# Side-chain swaps in a minibinder against an anti-sigma B factor antagonist

The target was the anti-sigma B factor antagonist from Catenuloplanes.

Target sequence: MPTTRILTRDGPACLEAVGEFDRDNHHEIAAAVRHAISRGHPHITLDLRGVTYLDASAVRTLMACRYLALAHGGGLRVLHANGVVAFVLDATGAGAALSWNG

Starting binder: SEEEFRRRIRKVIKKFLKELEEALEELEEAKENGEEVSEETRFWAREIAPQLDLGADNVKDYGGEYEDLYEALLDIKERLERLLQ

Computed backbone of the complex, before any changes:
């Protein structure tokens, strides 16, 4: 089973996701984001450099996280998507919606 | 190889779009049954739908073998817009 994890880097709302994310575990991203918001940090950066796969449910969870952050006066942006993930985000237009910058 | 990368990308995108279509079918059925579309779902649809034109154009420019993906992206865009109505 591939190892998946969410790490806090360089601050309480600077998150790094590692591994593959799908409907079985994308809730881990949501939990990390909700935790940061609950601690008063609604301006969230999610680093995807270590992410090797996202399915549609995981991407939709990212959009839900962005919605929640915005509702709390903050926002969510994703960074460093690469490989298959970057191409899928670009080809489907989801990257622009998440304010992704390569 | 470039061909292996493109084939992998096409496979991943196709799977992604199938999952999106399944989610849309559920939302469309709920709306037909009188359920309100949530504000979170409206946000998602509002943010994604305009970007699907760009995504479809990108896939179209990638080559003729992506024609199914082009049509699927445009269909998904129209369905998202319909959810917002």
């Amino acid at each position: 089973m591939p190892t998946t994890r969410i790490l806090t880097r360089d601050g309480p709302a600077c998150l790094e996701a590692v591994g593959e994310f799908d409907r079985d575990n994308h809730h881990e991203i949501a939990a990390a984001v909700r935790h940061a918001i609950s601690r008063g940090h609604p301006h969230i950066t999610l680093d995807l450099r270590g992410v090797t796969y996202l399915d549609a449910s995981a991407v939709r969870t990212l959009m839900a996280c962005r919605y929640l952050a915005l509702a709390h006066g903050g926002g969510l942006r994703v960074l460093h998507a690469n490989g298959v993930v970057a191409f899928v985000l670009d080809a489907t237009g989801a990257g622009a919606a998440l304010s992704w910058n390569g | 190889s470039e061909e292996e990368f493109r084939r992998r990308i096409r496979k991943v995108i196709k799977k992604f779009l199938k999952e999106l279509e399944e989610a849309l079918e559920e939302l469309e059925e709920a709306k037909e049954n009188g359920e309100e579309v949530s504000e979170e779902t409206r946000f998602w649809a509002r943010e994604i739908a305009p970007q699907l034109d760009l995504g479809a154009d990108n896939v179209k420019d990638y080559g003729g073998e992506y024609e199914d993906l082009y049509e699927a992206l445009l269909d998904i865009k129209e369905r998202l817009e319909r959810l917002l109505q």

All structures and binding effects described here are computed predictions, and none has been tested by experiment.

## Design 1: L73Q

L73Q appeared to leave predicted affinity far below that of the reference, the best design so far and initially the starting binder. In binder helix 3, L73 had only grazed target A91 and T92, whereas glutamine hydrogen-bonded to the A91 backbone. Elsewhere, binder T41 lost its hydrogen bond to target R60, and binder F16 and L52 lost packing against V88 and T92, respectively. These losses may have outweighed the new bond.

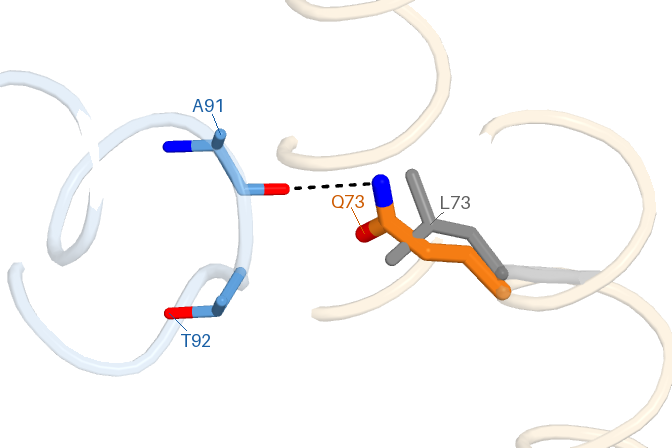
L73Q beside target A91 and T92, with the old side chain gray, the new one orange and target residues blue. Throughout, dashed lines are the polar contacts of just the one model drawn; the text counts only contacts that most of the models share.

## Design 2: E47H + N58S

E47H + N58S was judged a large loss for predicted binding. In binder helix 2, E47 had packed against target M63, and N58 had brushed target D90. The variant had no reliable bound model, so neither new side chain's contacts could be assessed.

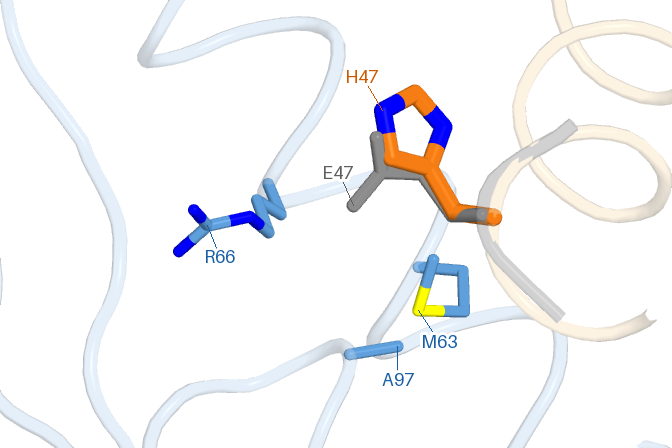
E47H with target M63, R66 and A97.

## Design 3: I9N + D53G

With I9N + D53G, computed binding fell sharply, and the binder could not be placed with confidence. I9, in binder helix 1, had rested on target V84 and F87, a nonpolar surface that would ordinarily suit isoleucine better than asparagine. Binder D53 had no consistent target contact, but glycine could have destabilized helix 2, so either swap might have contributed.

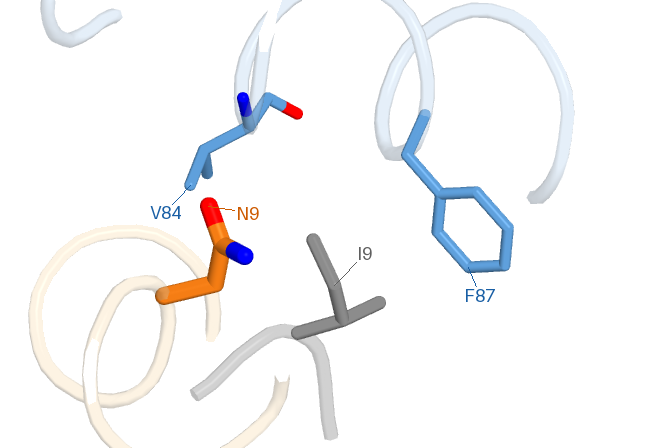
I9N, overlaid on the earlier design's pose, with target V84 and F87.

## Design 4: E39Q

Under E39Q, modeled binding was worse. The swap removed a negative charge from binder helix 2 with little change in shape. Both side chains made only marginal contact with target Y67, so the contacts did not explain the decline.

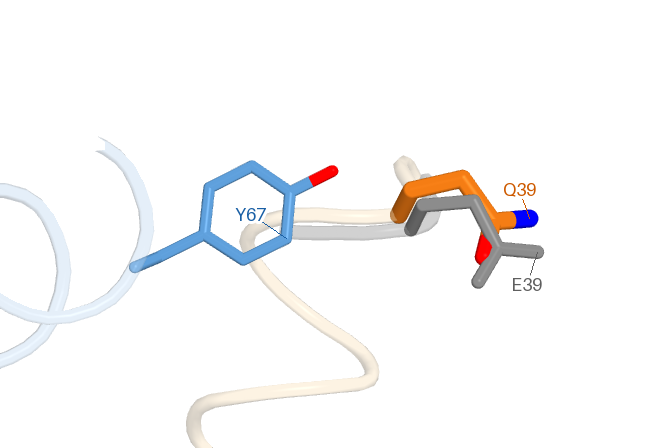
E39Q beside target Y67.

## Design 5: E19K + E40R

E19K + E40R yielded a binder predicted to grip far less firmly than the reference, with no dependable pose. Binder E19 had packed on target A56 and hydrogen-bonded to its backbone, despite lying near the like-charged D55. Binder E40 had packed on target A64 and Y67. Lysine might seem a natural partner for D55, but it cannot accept a hydrogen bond as glutamate can. The effects of the two charge reversals could not be separated.

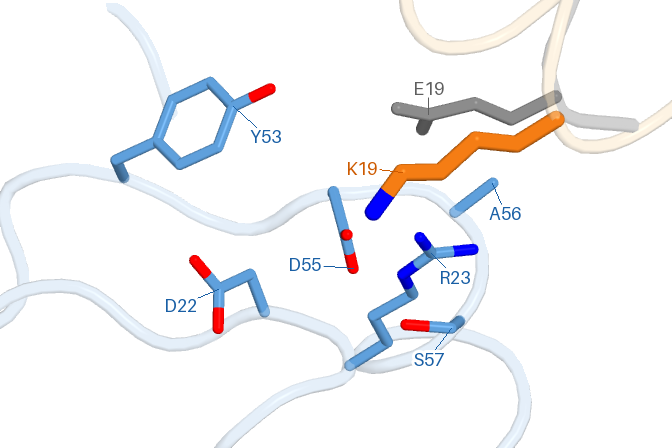
E19K, overlaid on the earlier design's pose, with target residues including Y53, D55 and A56.

## Design 6: R8P + E47K

The predicted affinity of R8P + E47K came out far behind the reference, and its placement was uncertain. Binder R8 had scarcely reached target V84, but proline probably distorted helix 1. Lysine at binder position 47 replaced the glutamate that packed on target M63 and might also have been repelled by nearby R66.

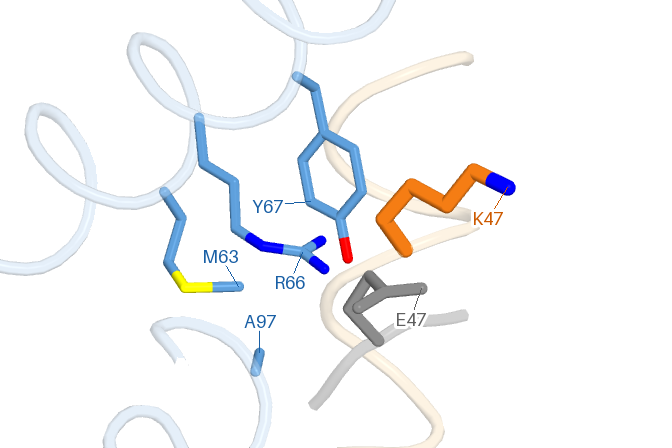
E47K with target M63, R66, Y67 and A97.

## Design 7: F16K

F16K appeared to lower predicted affinity greatly, leaving no credible bound arrangement. In binder helix 1, F16 had lain against target D55, A56, V59, V88 and T92. A long, charged side chain was probably costly to bury in this largely uncharged site, even with D55 nearby.

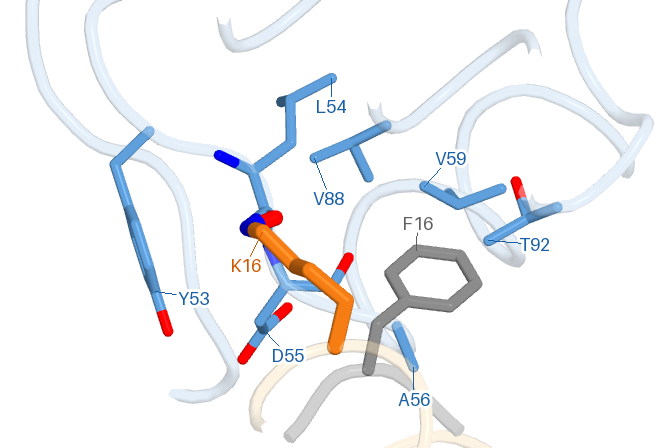
F16K among target residues including D55, A56, V59, V88 and T92.

## Design 8: E40I

E40I counted as a loss for modeled binding. Isoleucine, in binder helix 2, packed on target A64 and Y67 just as glutamate had, so greater hydrophobicity brought no new partners. Binder E47 gained a salt bridge to target R66, but binder T41 lost its hydrogen bond to R60. That loss, or the removal of negative charge near this arginine-bearing helix, may have been responsible.

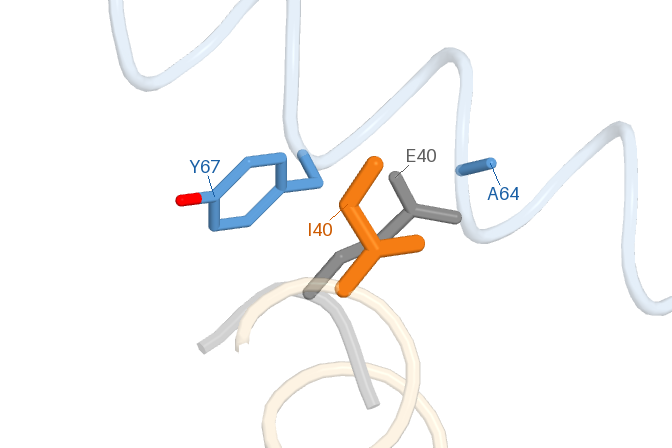
E40I against target A64 and Y67.

## Design 9: E19A + N58H

For E19A + N58H, computed binding went down. Alanine at binder position 19 gave up the hydrogen bond to the target A56 backbone and kept only a faint contact there. Binder H58 packed on target F87 and D90, more than asparagine had, while binder F16 lost contact with V88. The added packing and the relief of repulsion between E19 and target D55 apparently did not compensate.

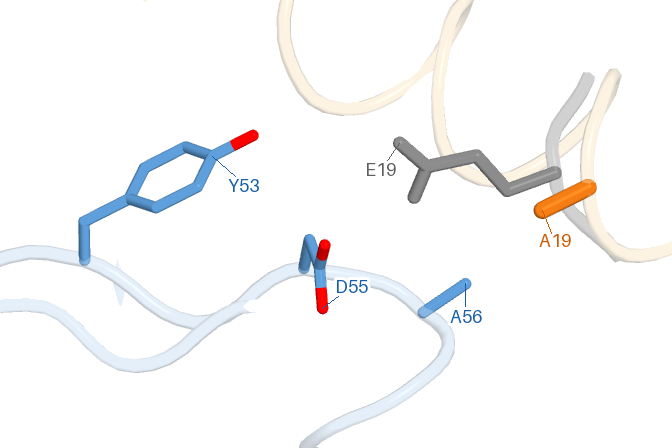
E19A with target Y53, D55 and A56.

## Design 10: R8N + I13H

Under R8N + I13H, predicted binding was much worse, and no pose could be trusted. Both helix 1 residues had made only light contacts, binder R8 with target V84 and binder I13 with F87, V88 and A91. Histidine may have been too polar for that patch, or asparagine may have weakened the helix.

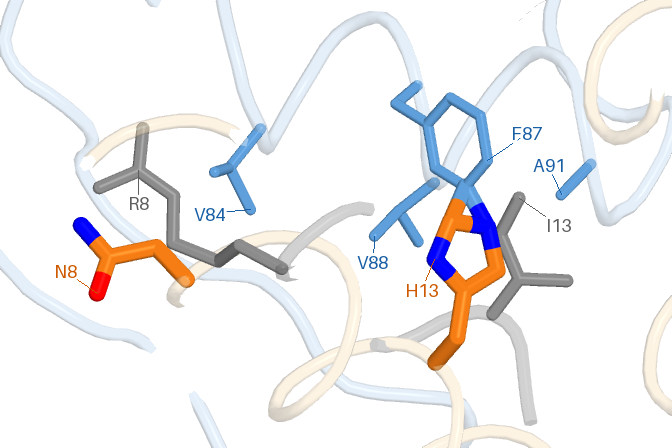
R8N + I13H near target V84, F87, V88 and A91.

## Design 11: E39R + Y62H

E39R + Y62H gave a binder expected to hold the target far more weakly than the reference. Binder R39 still only skimmed target Y67, and binder H62 packed on target F87 as tyrosine had. The bond from binder T41 to target R60 disappeared, but the contacts at the swapped positions offered little explanation for so large a drop.

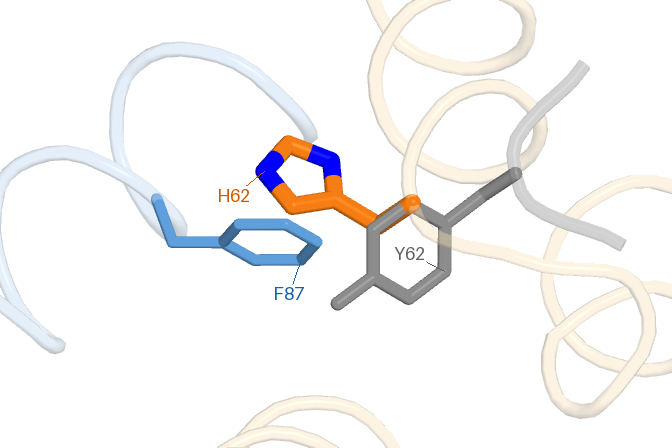
Y62H beside target F87.

## Design 12: K15A

The modeled affinity of K15A fell far behind the reference. K15, in binder helix 1, had hydrogen-bonded to Y53 in a target loop, whereas alanine made no lasting contact. This suggested that the long polar side chain provided an important anchor. The salt bridge between binder E47 and target R66 reappeared, as in designs 1, 8 and 9, again without a net benefit.

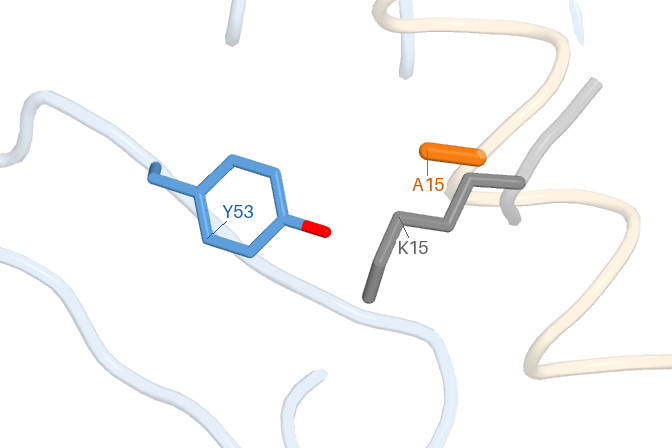
K15A beside target Y53.

## Design 13: F16N

F16N appeared to raise predicted affinity greatly, and this design became the reference. Binder N16 gave up the phenylalanine's packing on target V59 and T92, kept contact with D55, A56 and V88, and added hydrogen bonds to the backbone of L54 and A56. A compact, neutral amide can both donate and accept hydrogen bonds. It probably satisfied backbone groups at the start of this target helix that neither phenylalanine nor lysine matched.

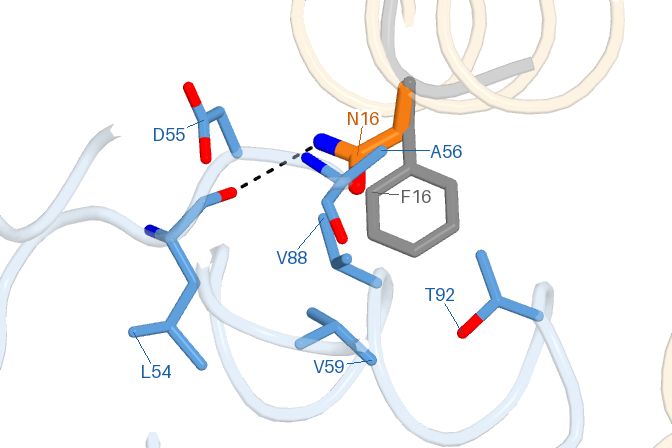
F16N with target L54, D55, A56, V59, V88 and T92.

## Design 14: N16F + V37L

N16F + V37L amounted to a large loss for computed binding against the new reference. Binder F16 regained its packing on target V59 and T92 but could not hydrogen-bond to L54 and A56. Position 37, in a binder loop, had no stable target contact as valine or leucine. The missing bonds were the likelier cause, although an effect of V37L was not excluded.

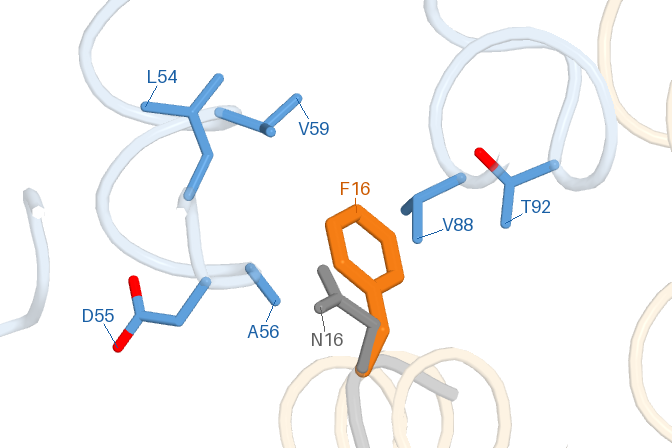
N16F with target L54, D55, A56, V59, V88 and T92.

## Design 15: W44M + E47S

With W44M + E47S, predicted binding dropped steeply, and the bound geometry was unresolved. In binder helix 2, W44 had packed on target R60 and M63, with E47 also against M63. Shrinking both side chains probably removed much of the surface covering this target helix.

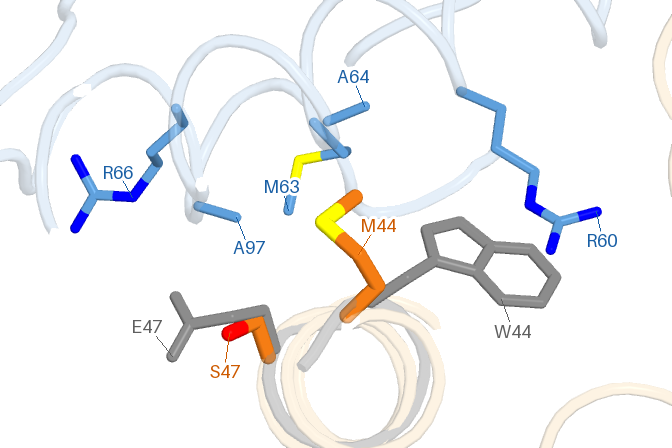
W44M + E47S, overlaid on the earlier design's pose, with target residues including R60, M63 and R66.

## Design 16: A23M + L73Q

Under A23M + L73Q, modeled binding was better, and both swaps joined F16N in the reference. In binder helix 1, A23 had hardly reached target R60, whereas the longer, flexible methionine packed along A56, S57 and R60. Binder Q73 again hydrogen-bonded to the target A91 backbone. The new methionine packing was a plausible source of the gain, since L73Q alone had fared poorly in design 1. However, that design lacked N16, and A23M was never tried alone, so neither swap could be given the credit.

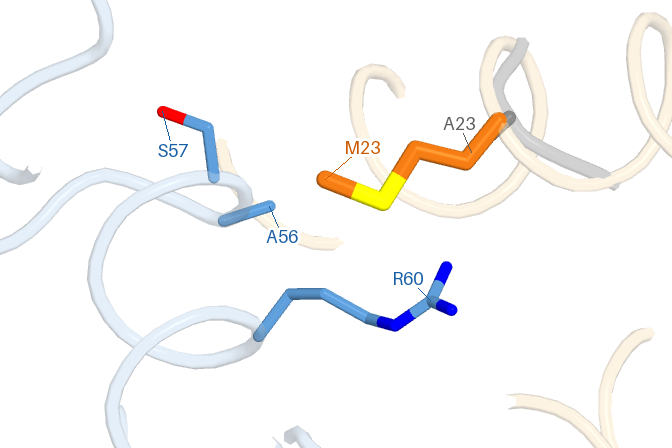
A23M against target A56, S57 and R60.

## Design 17: Q51A

Q51A produced a binder predicted to grip about as firmly as the reference, which was retained. Alanine in binder helix 2 kept the glutamine's contact with target G93 but lost that with A96, while binder N16 gained packing on T92. The longer side chain seemed to add little here.

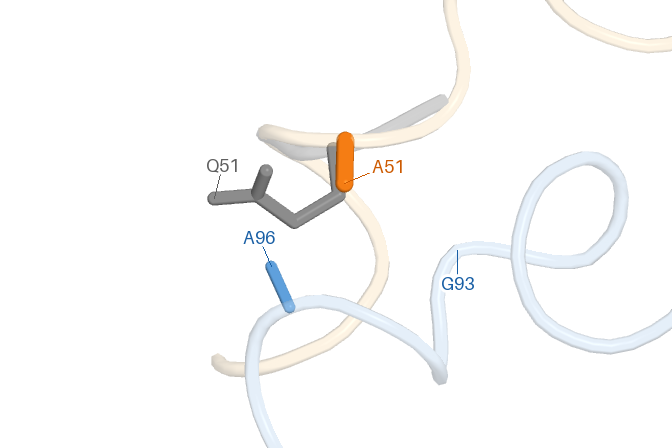
Q51A with target G93 and A96.

## Design 18: N16F

The computed affinity of N16F came out far behind the reference, which was kept. Binder F16 packed on target A56, V59 and T92 but lost the hydrogen bonds to L54 and A56. Binder M23 also lost contact with target A56 and S57, perhaps because the ring displaced helix 1. This single reversal supported the preference for asparagine even with M23 and Q73 present.

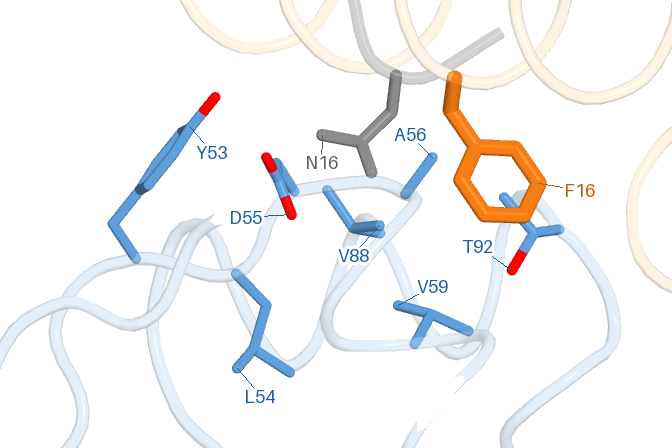
N16F among target residues including L54, A56, V59 and T92.

## Final design and interface requirements

Design 16, carrying F16N + A23M + L73Q, was the best overall. It had a confidently modeled interface and far better predicted binding than the starting binder.

Final sequence: SEEEFRRRIRKVIKKNLKELEEMLEELEEAKENGEEVSEETRFWAREIAPQLDLGADNVKDYGGEYEDLYEAQLDIKERLERLLQ

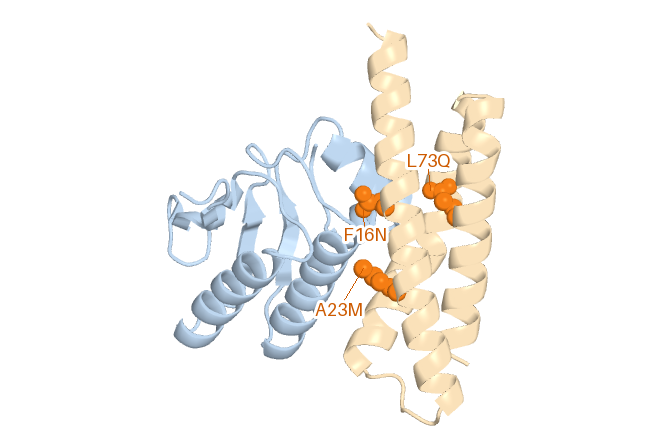
The final complex, with the target pale blue, the binder pale orange and the changed side chains shown as orange spheres.

The predictions favored polar anchors from binder helix 1 to the target's Y53–A56 segment. The clearest were a small, neutral amide at position 16, bonded to the L54 and A56 backbone, and a lysine at 15 reaching Y53. Designs that replaced binder E19, another partner of the A56 backbone, fared worse, though always with a second swap. Methionine at 23, along target A56, S57 and R60, and glutamine at 73, at the A91 backbone, were supported only as a pair.

The models also favored keeping nonpolar binder residues I9, V12 and I13 over the patch formed by target V84, F87 and A91. In helix 2, binder F43, W44 and E47 covered the target helix from R60 to L70, although paired swaps left their individual importance uncertain. Binder E40 and T41 engaged target R60 through a salt bridge and a hydrogen bond, respectively, while position 51 tolerated alanine.

The predictions argued against phenylalanine or lysine at binder position 16, shortening K15, and the swaps that removed negative charge at 39 or 40. More tentatively, they disfavored polar residues at 9 and 13, smaller residues at 44 and 47, and proline or glycine within the helices.